Mutations in a nanobody designed against a DUF952 domain-containing protein

The target is a DUF952 domain-containing protein from the Terrabacteria group.

Target sequence: MSVATGPAADERVTYLHLVPEPVWRANQREEYFPEAFDREGFIHCTIGDAELIAAANRFYVEDPRSFLVLTLDPARITSPVTIEDPRSVFPHIFGPLNRDAVIGTRRMSRDAGGTFLSIEPAGPMEQ

Starting nanobody, numbered sequentially: EVQLQASGGGLVQAGGSLRLSCAASGSNFFVFAMAWYRQSPGKERELVAKSGIHGTEYADSVKGRFTISNDAAKNTVDLQMNSLKPEDTAVYYCNAFVILRSDNDPKKEEVWGQGTQVTVSS

Predicted complex (target, then binder):
């Protein structure tokens, strides 16, 4: 199994992953698989809050669940990672996500119509 | 480079049972779903059962009679077929979805095994 090959080790680069809160809370195992993994075979990530919000509105506006944003440390990710998009902001993790790569969680805010508005700042208890 | 080897087919009388087994082999791969499909003469290949990370799926025609199970450590999937009926007669195919990790460019592949004949006599 190859080591993660994400972006050069910049101490401030993190990956973000959007997950429905019930899915995240139900998973108590050391390895996480998003719901679509059985179909897609990889985990979608973004770099940057703006890119994550855009992706949420592109793909999840019809999903009424509450969503969390997982903040991931790329150096801790054990599955292979590729970034093939021209803007280098959409990492794909080809395998399970080890939970110890998650270094924080934040909550998405939405309006009544389901539009994703912002990512709430991390609280003291969620760091 | 990933190959699937299926076994366990054969002839059985109605009401009987068979167990099919399928194993994935190769190097530097990860299996994230395995399934059994079947095809009767003159019909389209249809899903029988699928086992993935998040659960299992069965065709309505086999629910309660067939059970899919997997062993992720061995990259195997089995199909226990009970209460067999003549309409279950078909060629059964093992199928797997894998991530190939043999280079710096991991990729997803769908792999099919050779069919195995199941014949249920009335």
């Amino acid at each position: 199994m190859s080591v993660a090959t994400g972006p050069a080790a910049d101490e401030r680069v993190t990956y973000l992953h959007l997950v429905p809160e019930p899915v995240w809370r139900a998973n108590q195992r050391e390895e996480y698989f998003p719901e679509a993994f059985d179909r897609e075979g990889f985990i979608h990530c973004t770099i940057g809050d703006a890119e994550l919000i855009a992706a949420a509105n592109r793909f999840y506006v019809e999903d009424p669940r509450s969503f969390l944003v997982l903040t991931l440390d790329p150096a801790r990710i054990t599955s292979p990672v590729t970034i093939e998009d021209p803007r280098s902001v959409f990492p794909h993790i080809f395998g399970p996500l080890n939970r110890d790569a998650v270094i924080g969680t934040r909550r998405m805010s939405r309006d009544a119509g389901g539009t994703f508005l912002s990512i709430e700042p991390a609280g003291p208890m969620e760091q | 480079e990933v190959q699937l080897q299926a076994s366990g087919g054969g002839l059985v009388q109605a009401g009987g049972s068979l167990r099919l087994s399928c194993a994935a082999s190769g190097s530097n791969f990860f299996v994230f779903a395995m399934a059994w499909y079947r095809q009767s003469p003159g019909k389209e290949r249809e899903l029988v059962a699928k086992s993935g990370i998040h659960g299992t799926e069965y065709a309505d025609s086999v629910k309660g009679r067939f059970t899919i199970s997997n062993d992720a450590a061995k990259n195997t999937v089995d199909l226990q077929m009970n209460s067999l009926k003549p309409e279950d007669t078909a060629v059964y195919y093992c199928n797997a979805f894998v991530i190939l990790r043999s280079d710096n460019d991991p990729k997803k592949e769908e792999v099919w095994g050779q069919g195995t004949q199941v014949t249920v006599s009335s």

All structures and binding effects here are model predictions, and experiments might show otherwise.

The first variant, F32S/I53F, has much lower predicted affinity than the starting design. In that design, F32 of CDR1 lies against the target's helical F37 and D38 and the nearby G41, while I53 of CDR2 meets target F33 and D38. Serine removes a broad nonpolar surface and phenylalanine adds bulk. Either could upset the fit, but the variant has no reliable pose to inspect.

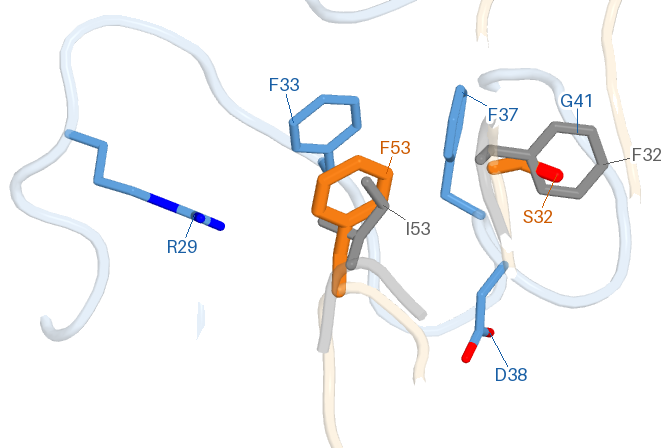
F32S and I53F near target F33, F37, D38 and G41, with old side chains gray, new ones orange and target residues blue. Throughout, dashed lines are the polar contacts of just the one model drawn; the description keeps to bonds found in a majority of the models.

H54Y/R101S also lowers predicted affinity sharply. Binder H54 nestles among target F33, P34, E35 and D38 and hydrogen-bonds to the backbone of the first two, while R101 in CDR3 bonds to the backbone of target F94. The model cannot place the variant with confidence, perhaps because tyrosine is too long and serine too short to keep these bonds.

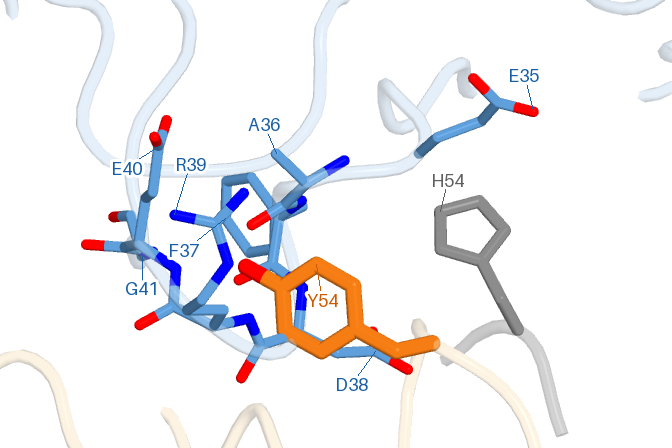
H54Y laid onto the earlier design's pose, near target E35, F37 and D38.

With F30M/R101Y, predicted affinity is higher, and this variant becomes the current lead. Methionine keeps the old ring's contacts with target F33 and F37 and also reaches P96. Tyrosine preserves the bond to target F94 and adds contact with P80, while binder I53 trades packing against D38 for F37. Both mutations plausibly cover more nonpolar surface, though their contributions cannot be separated.

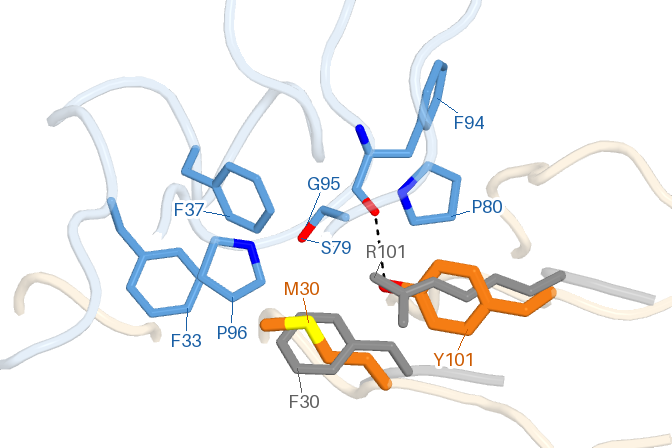
F30M and R101Y with target F33, F37, P80, F94 and P96.

Predicted affinity falls far below the current lead's with G52R/Y101T. Arginine rests against target D38, which glycine only grazed, but threonine hardly reaches P80 and loses the bond to F94. The shortened side chain at 101 is the likelier cause.

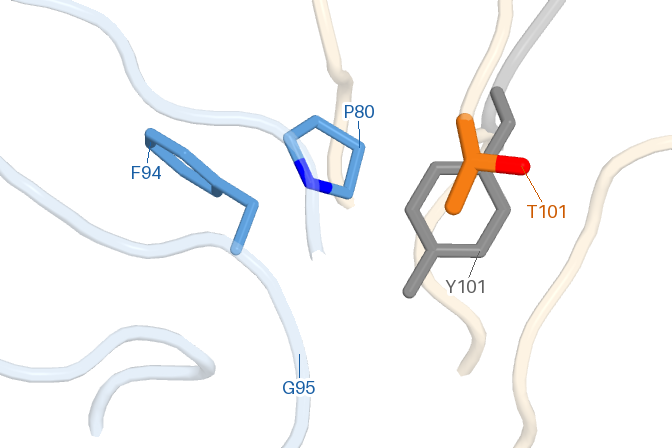
Y101T beside target P80, F94 and G95.

Y101L/K108L gives much lower predicted affinity too, and no dependable pose. Binder Y101 bonds to the backbone of target F94, and K108, also in CDR3, bonds to that of E40 while touching E40 and G41. Leucine side chains cannot donate hydrogen bonds, which may leave this loop poorly anchored.

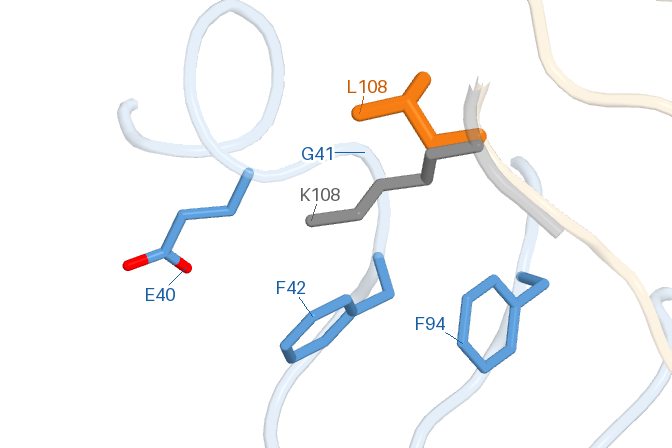
K108L laid onto the earlier design's pose, near target E40, G41 and F94.

For M30S/A33G/I53F/H54I, predicted affinity is far lower. Binder A33 only brushes target D38, but M30 and I53 cover the rings of target F33 and F37, and H54 supplies hydrogen bonds. Lost cover, crowding or the removal of a polar ring could each matter, and the placement is too uncertain to tell.

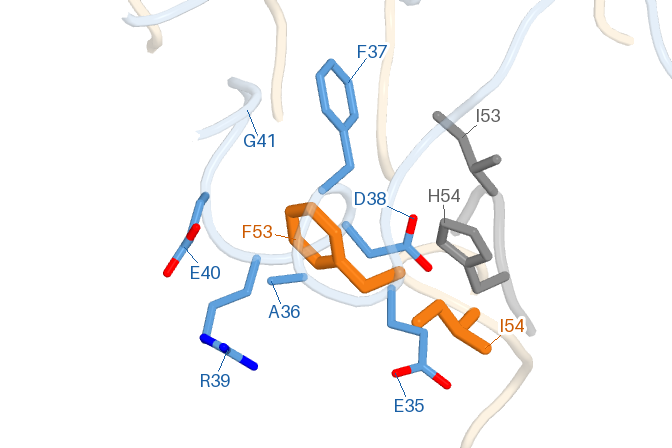
H54I and I53F laid onto the earlier design's pose, near target E35, F37 and D38.

G52S/Y101F brings a large drop in predicted affinity. Serine makes contact with target D38, and phenylalanine still meets P80 but no longer bonds to F94, suggesting a role for the tyrosine hydroxyl. The rest of the interface also shifts: binder H54 gains a bond to D38 and loses the one to P34, I53 leaves F37, and K108 leaves G41.

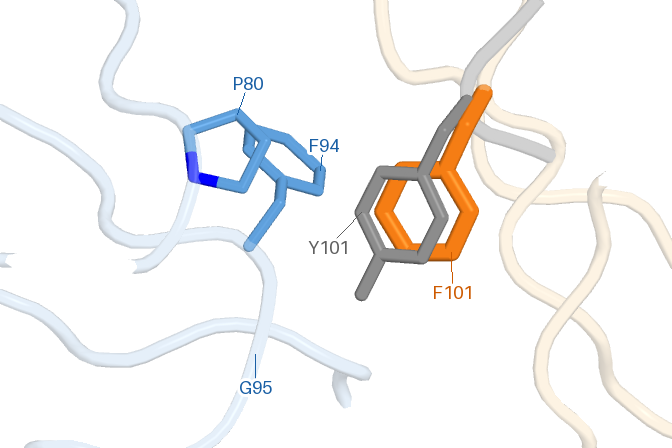
Y101F beside target P80, F94 and G95.

Predicted affinity is again much lower with I53K/K108D, which yields no convincing pose. Lysine brings a charge to where isoleucine met target F33 and F37, and aspartate puts an acid where K108 met target E40. Burial of the first charge and repulsion of the second are both plausible costs.

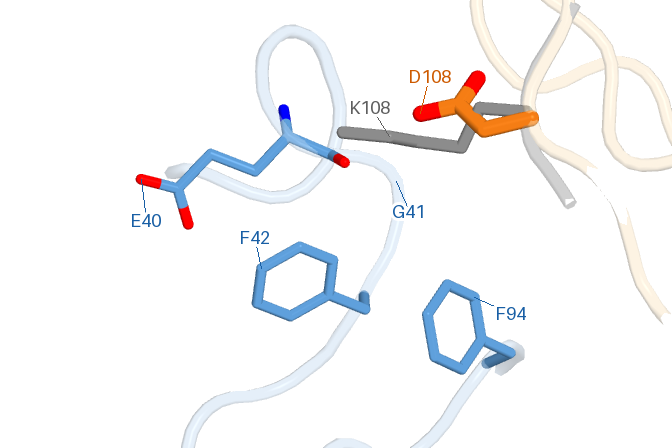
K108D laid onto the earlier design's pose, near target E40, G41 and F42.

F32L/I53M likewise leaves predicted affinity far below the current lead's. Both side chains stay hydrophobic, yet the model finds no trustworthy arrangement. The target surface around F33, F37 and G41 may need the shape of the flat ring, the branched isoleucine, or both.

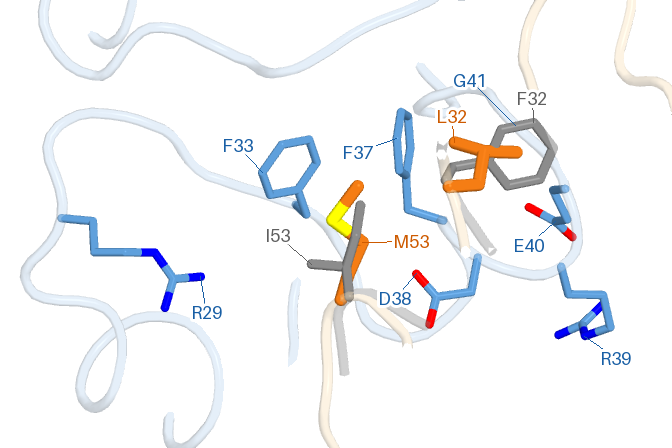
F32L and I53M with target F33, F37, D38 and G41.

F97R/K108P raises predicted affinity and becomes the current lead. Binder F97 had no consistent contact, and arginine comes just within reach of target D38 and R39. Proline gives up lysine's bond to E40 and lies against G41 and F94. Binder Y101 now also presses against F94, while P106 leaves P80. A stiffer CDR3 gathered around the target's F94 ring could explain the gain, although arginine may contribute.

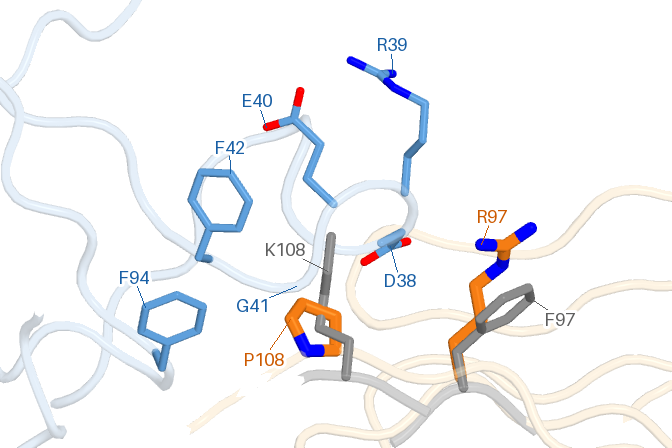
K108P and F97R with target D38, R39, E40, G41 and F94.

A33T/R97I/I99F/Y101F has far lower predicted affinity and no reliable pose. Binder A33 and R97 make only marginal contact near target D38, whereas I99 touches both F37 and F94. A ring at 99 may crowd those target residues, and Y101F again removes the hydroxyl, but no single mutation can be blamed.

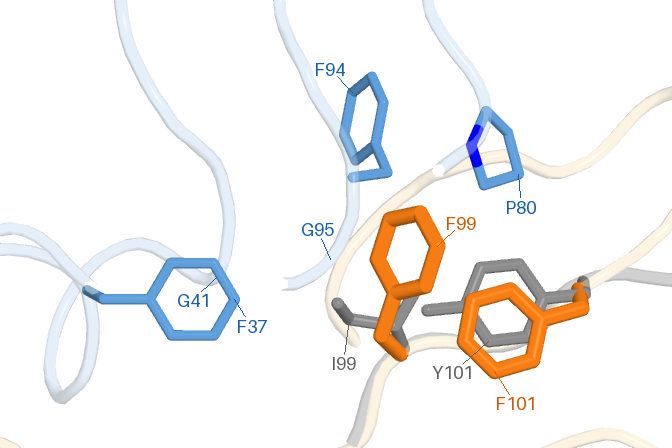
Y101F and I99F laid onto the earlier design's pose, near target F37, P80 and F94.

With G52R/I99N, predicted affinity drops steeply. Arginine again meets target D38, and binder H54 loses its bond to P34. Asparagine bonds to the backbone of target G41 but abandons F37 and F94. That polar contact is probably a poor exchange for nonpolar packing against the aromatic rings.

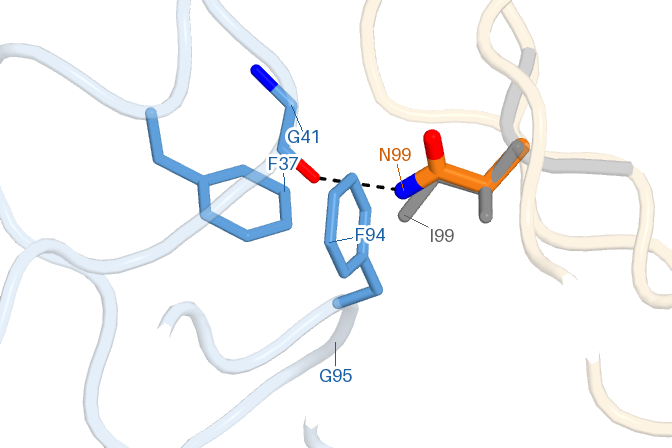
I99N with target F37, G41 and F94.

I53V/P108K lowers predicted affinity, though less drastically. Valine keeps contact with target F33 and the main-chain bond to D38, but no longer packs against D38. The restored lysine regains its bond to target E40 and touches G41 and F42, yet leaves F94. Binder Y101 also loses packing against F94, and I99 against F37. This fits the idea that proline organizes CDR3, although valine may share the cost.

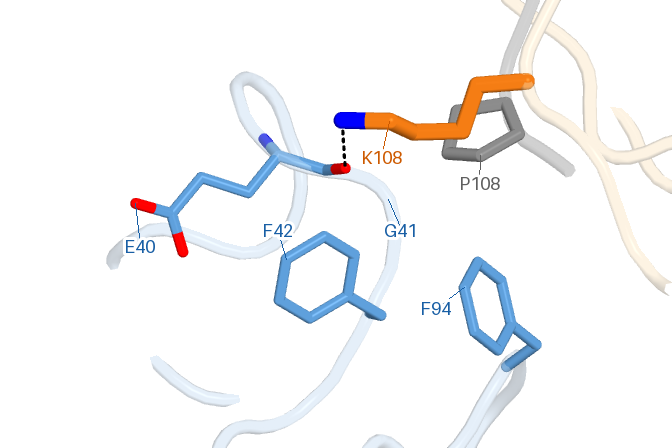
P108K with target E40, G41, F42 and F94.

Predicted affinity is much lower for H54K/R97L, and its position on the target is uncertain. Flexible lysine may be unable to copy histidine's fit and its bonds to target F33 and P34, despite the acids nearby. Leucine also removes a positive charge that lay loosely near target D38.

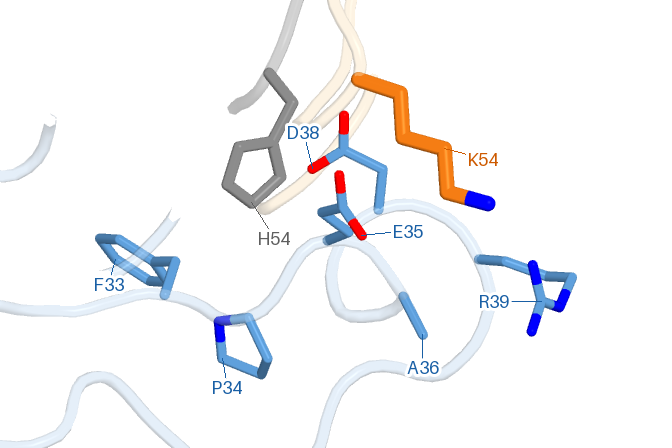
H54K laid onto the earlier design's pose, near target F33, P34, E35 and D38.

A33G/G52R/D103G/D105S has higher predicted affinity and takes over as the current lead. Binder D105 sat close to the like-charged target E84, and serine replaces that apparent repulsion with a hydrogen bond. R52 lies against target D38, neither new glycine makes steady contact, and binder H54 loses its bond to P34. Removing acids near an acidic surface is a reasonable explanation, though untested alone. The result also suggests that the earlier G52R variants suffered mainly from their other mutations.

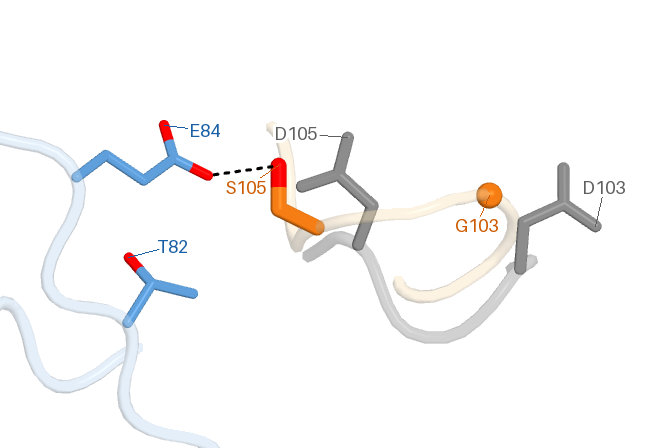
D105S and D103G with target T82 and E84.

R52K/H54N/G55K/S105P makes predicted affinity much lower. K52 keeps contact with target D38, while K55 finds no lasting partner where glycine had skimmed D38. Proline lies against target T82, E84 and F94 but lacks serine's hydrogen bond. Asparagine only grazes target R29, F33 and P34, losing histidine's bonds to F33 and D38, and binder F32 leaves E40. The losses at 54 look the most serious.

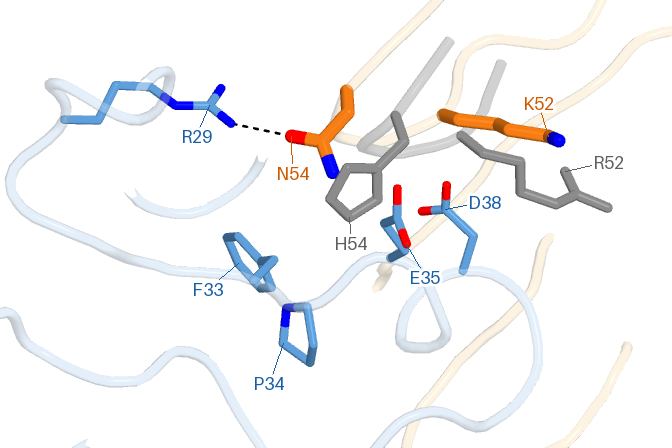
H54N and R52K with target R29, F33, P34, E35 and D38.

A large fall in predicted affinity follows M30I/H54K. Isoleucine leaves target F33 and F37 and only brushes G95 and P96, while lysine retains just the contact with E35. Binder F32 loses contact with E40, and R97 gains a bond to the backbone of D38. That bond apparently cannot make up for the weakened hold around target F33.

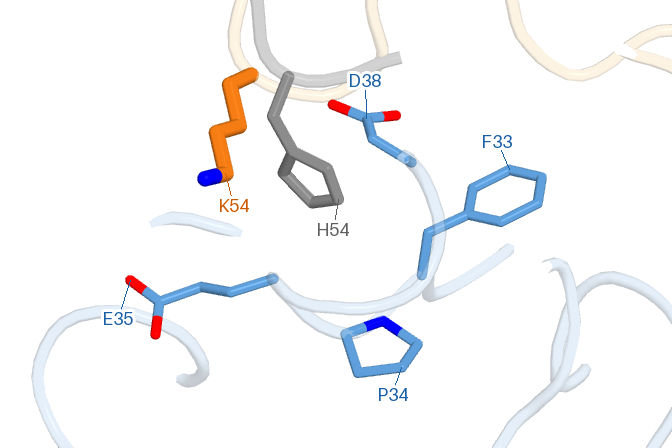
H54K with target F33, P34, E35 and D38.

The best design overall carries F30M/A33G/G52R/F97R/R101Y/D103G/D105S/K108P. Its predicted affinity is far higher than the starting design's, and its interface is modelled with confidence.

Final sequence: EVQLQASGGGLVQAGGSLRLSCAASGSNFMVFGMAWYRQSPGKERELVAKSRIHGTEYADSVKGRFTISNDAAKNTVDLQMNSLKPEDTAVYYCNARVILYSGNSPKPEEVWGQGTQVTVSS

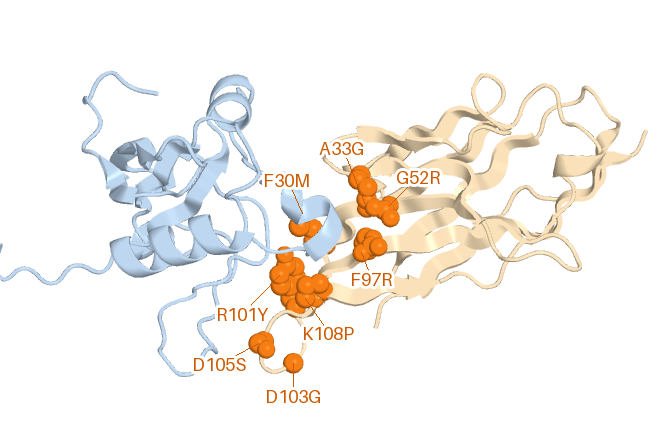
The final complex, with the target pale blue, the binder pale orange and side chains that differ from the start as orange spheres.

The predictions favor a binder that covers the target's F33, F37 and F94 with well-fitted nonpolar side chains: flexible methionine at 30, phenylalanine at 32, and isoleucine at 53 and 99. In CDR3 they favor prolines at 106 and 108 against target F94, and tyrosine at 101, which both covers P80 and F94 and bonds to the F94 backbone. Around the target's acids, they favor histidine at 54, bonded to D38 and the F33 backbone, and a small, neutral hydrogen-bonding residue at 105 facing E84. Arginine is accommodated at 52 and 97, near D38.

The models argue against replacing binder H54, altering the shape of F32 or I53, putting a polar residue at 99, losing the hydrogen bond at 101, or placing acids opposite target E40 and E84. Because every variant combines mutations, each of these preferences remains an inference.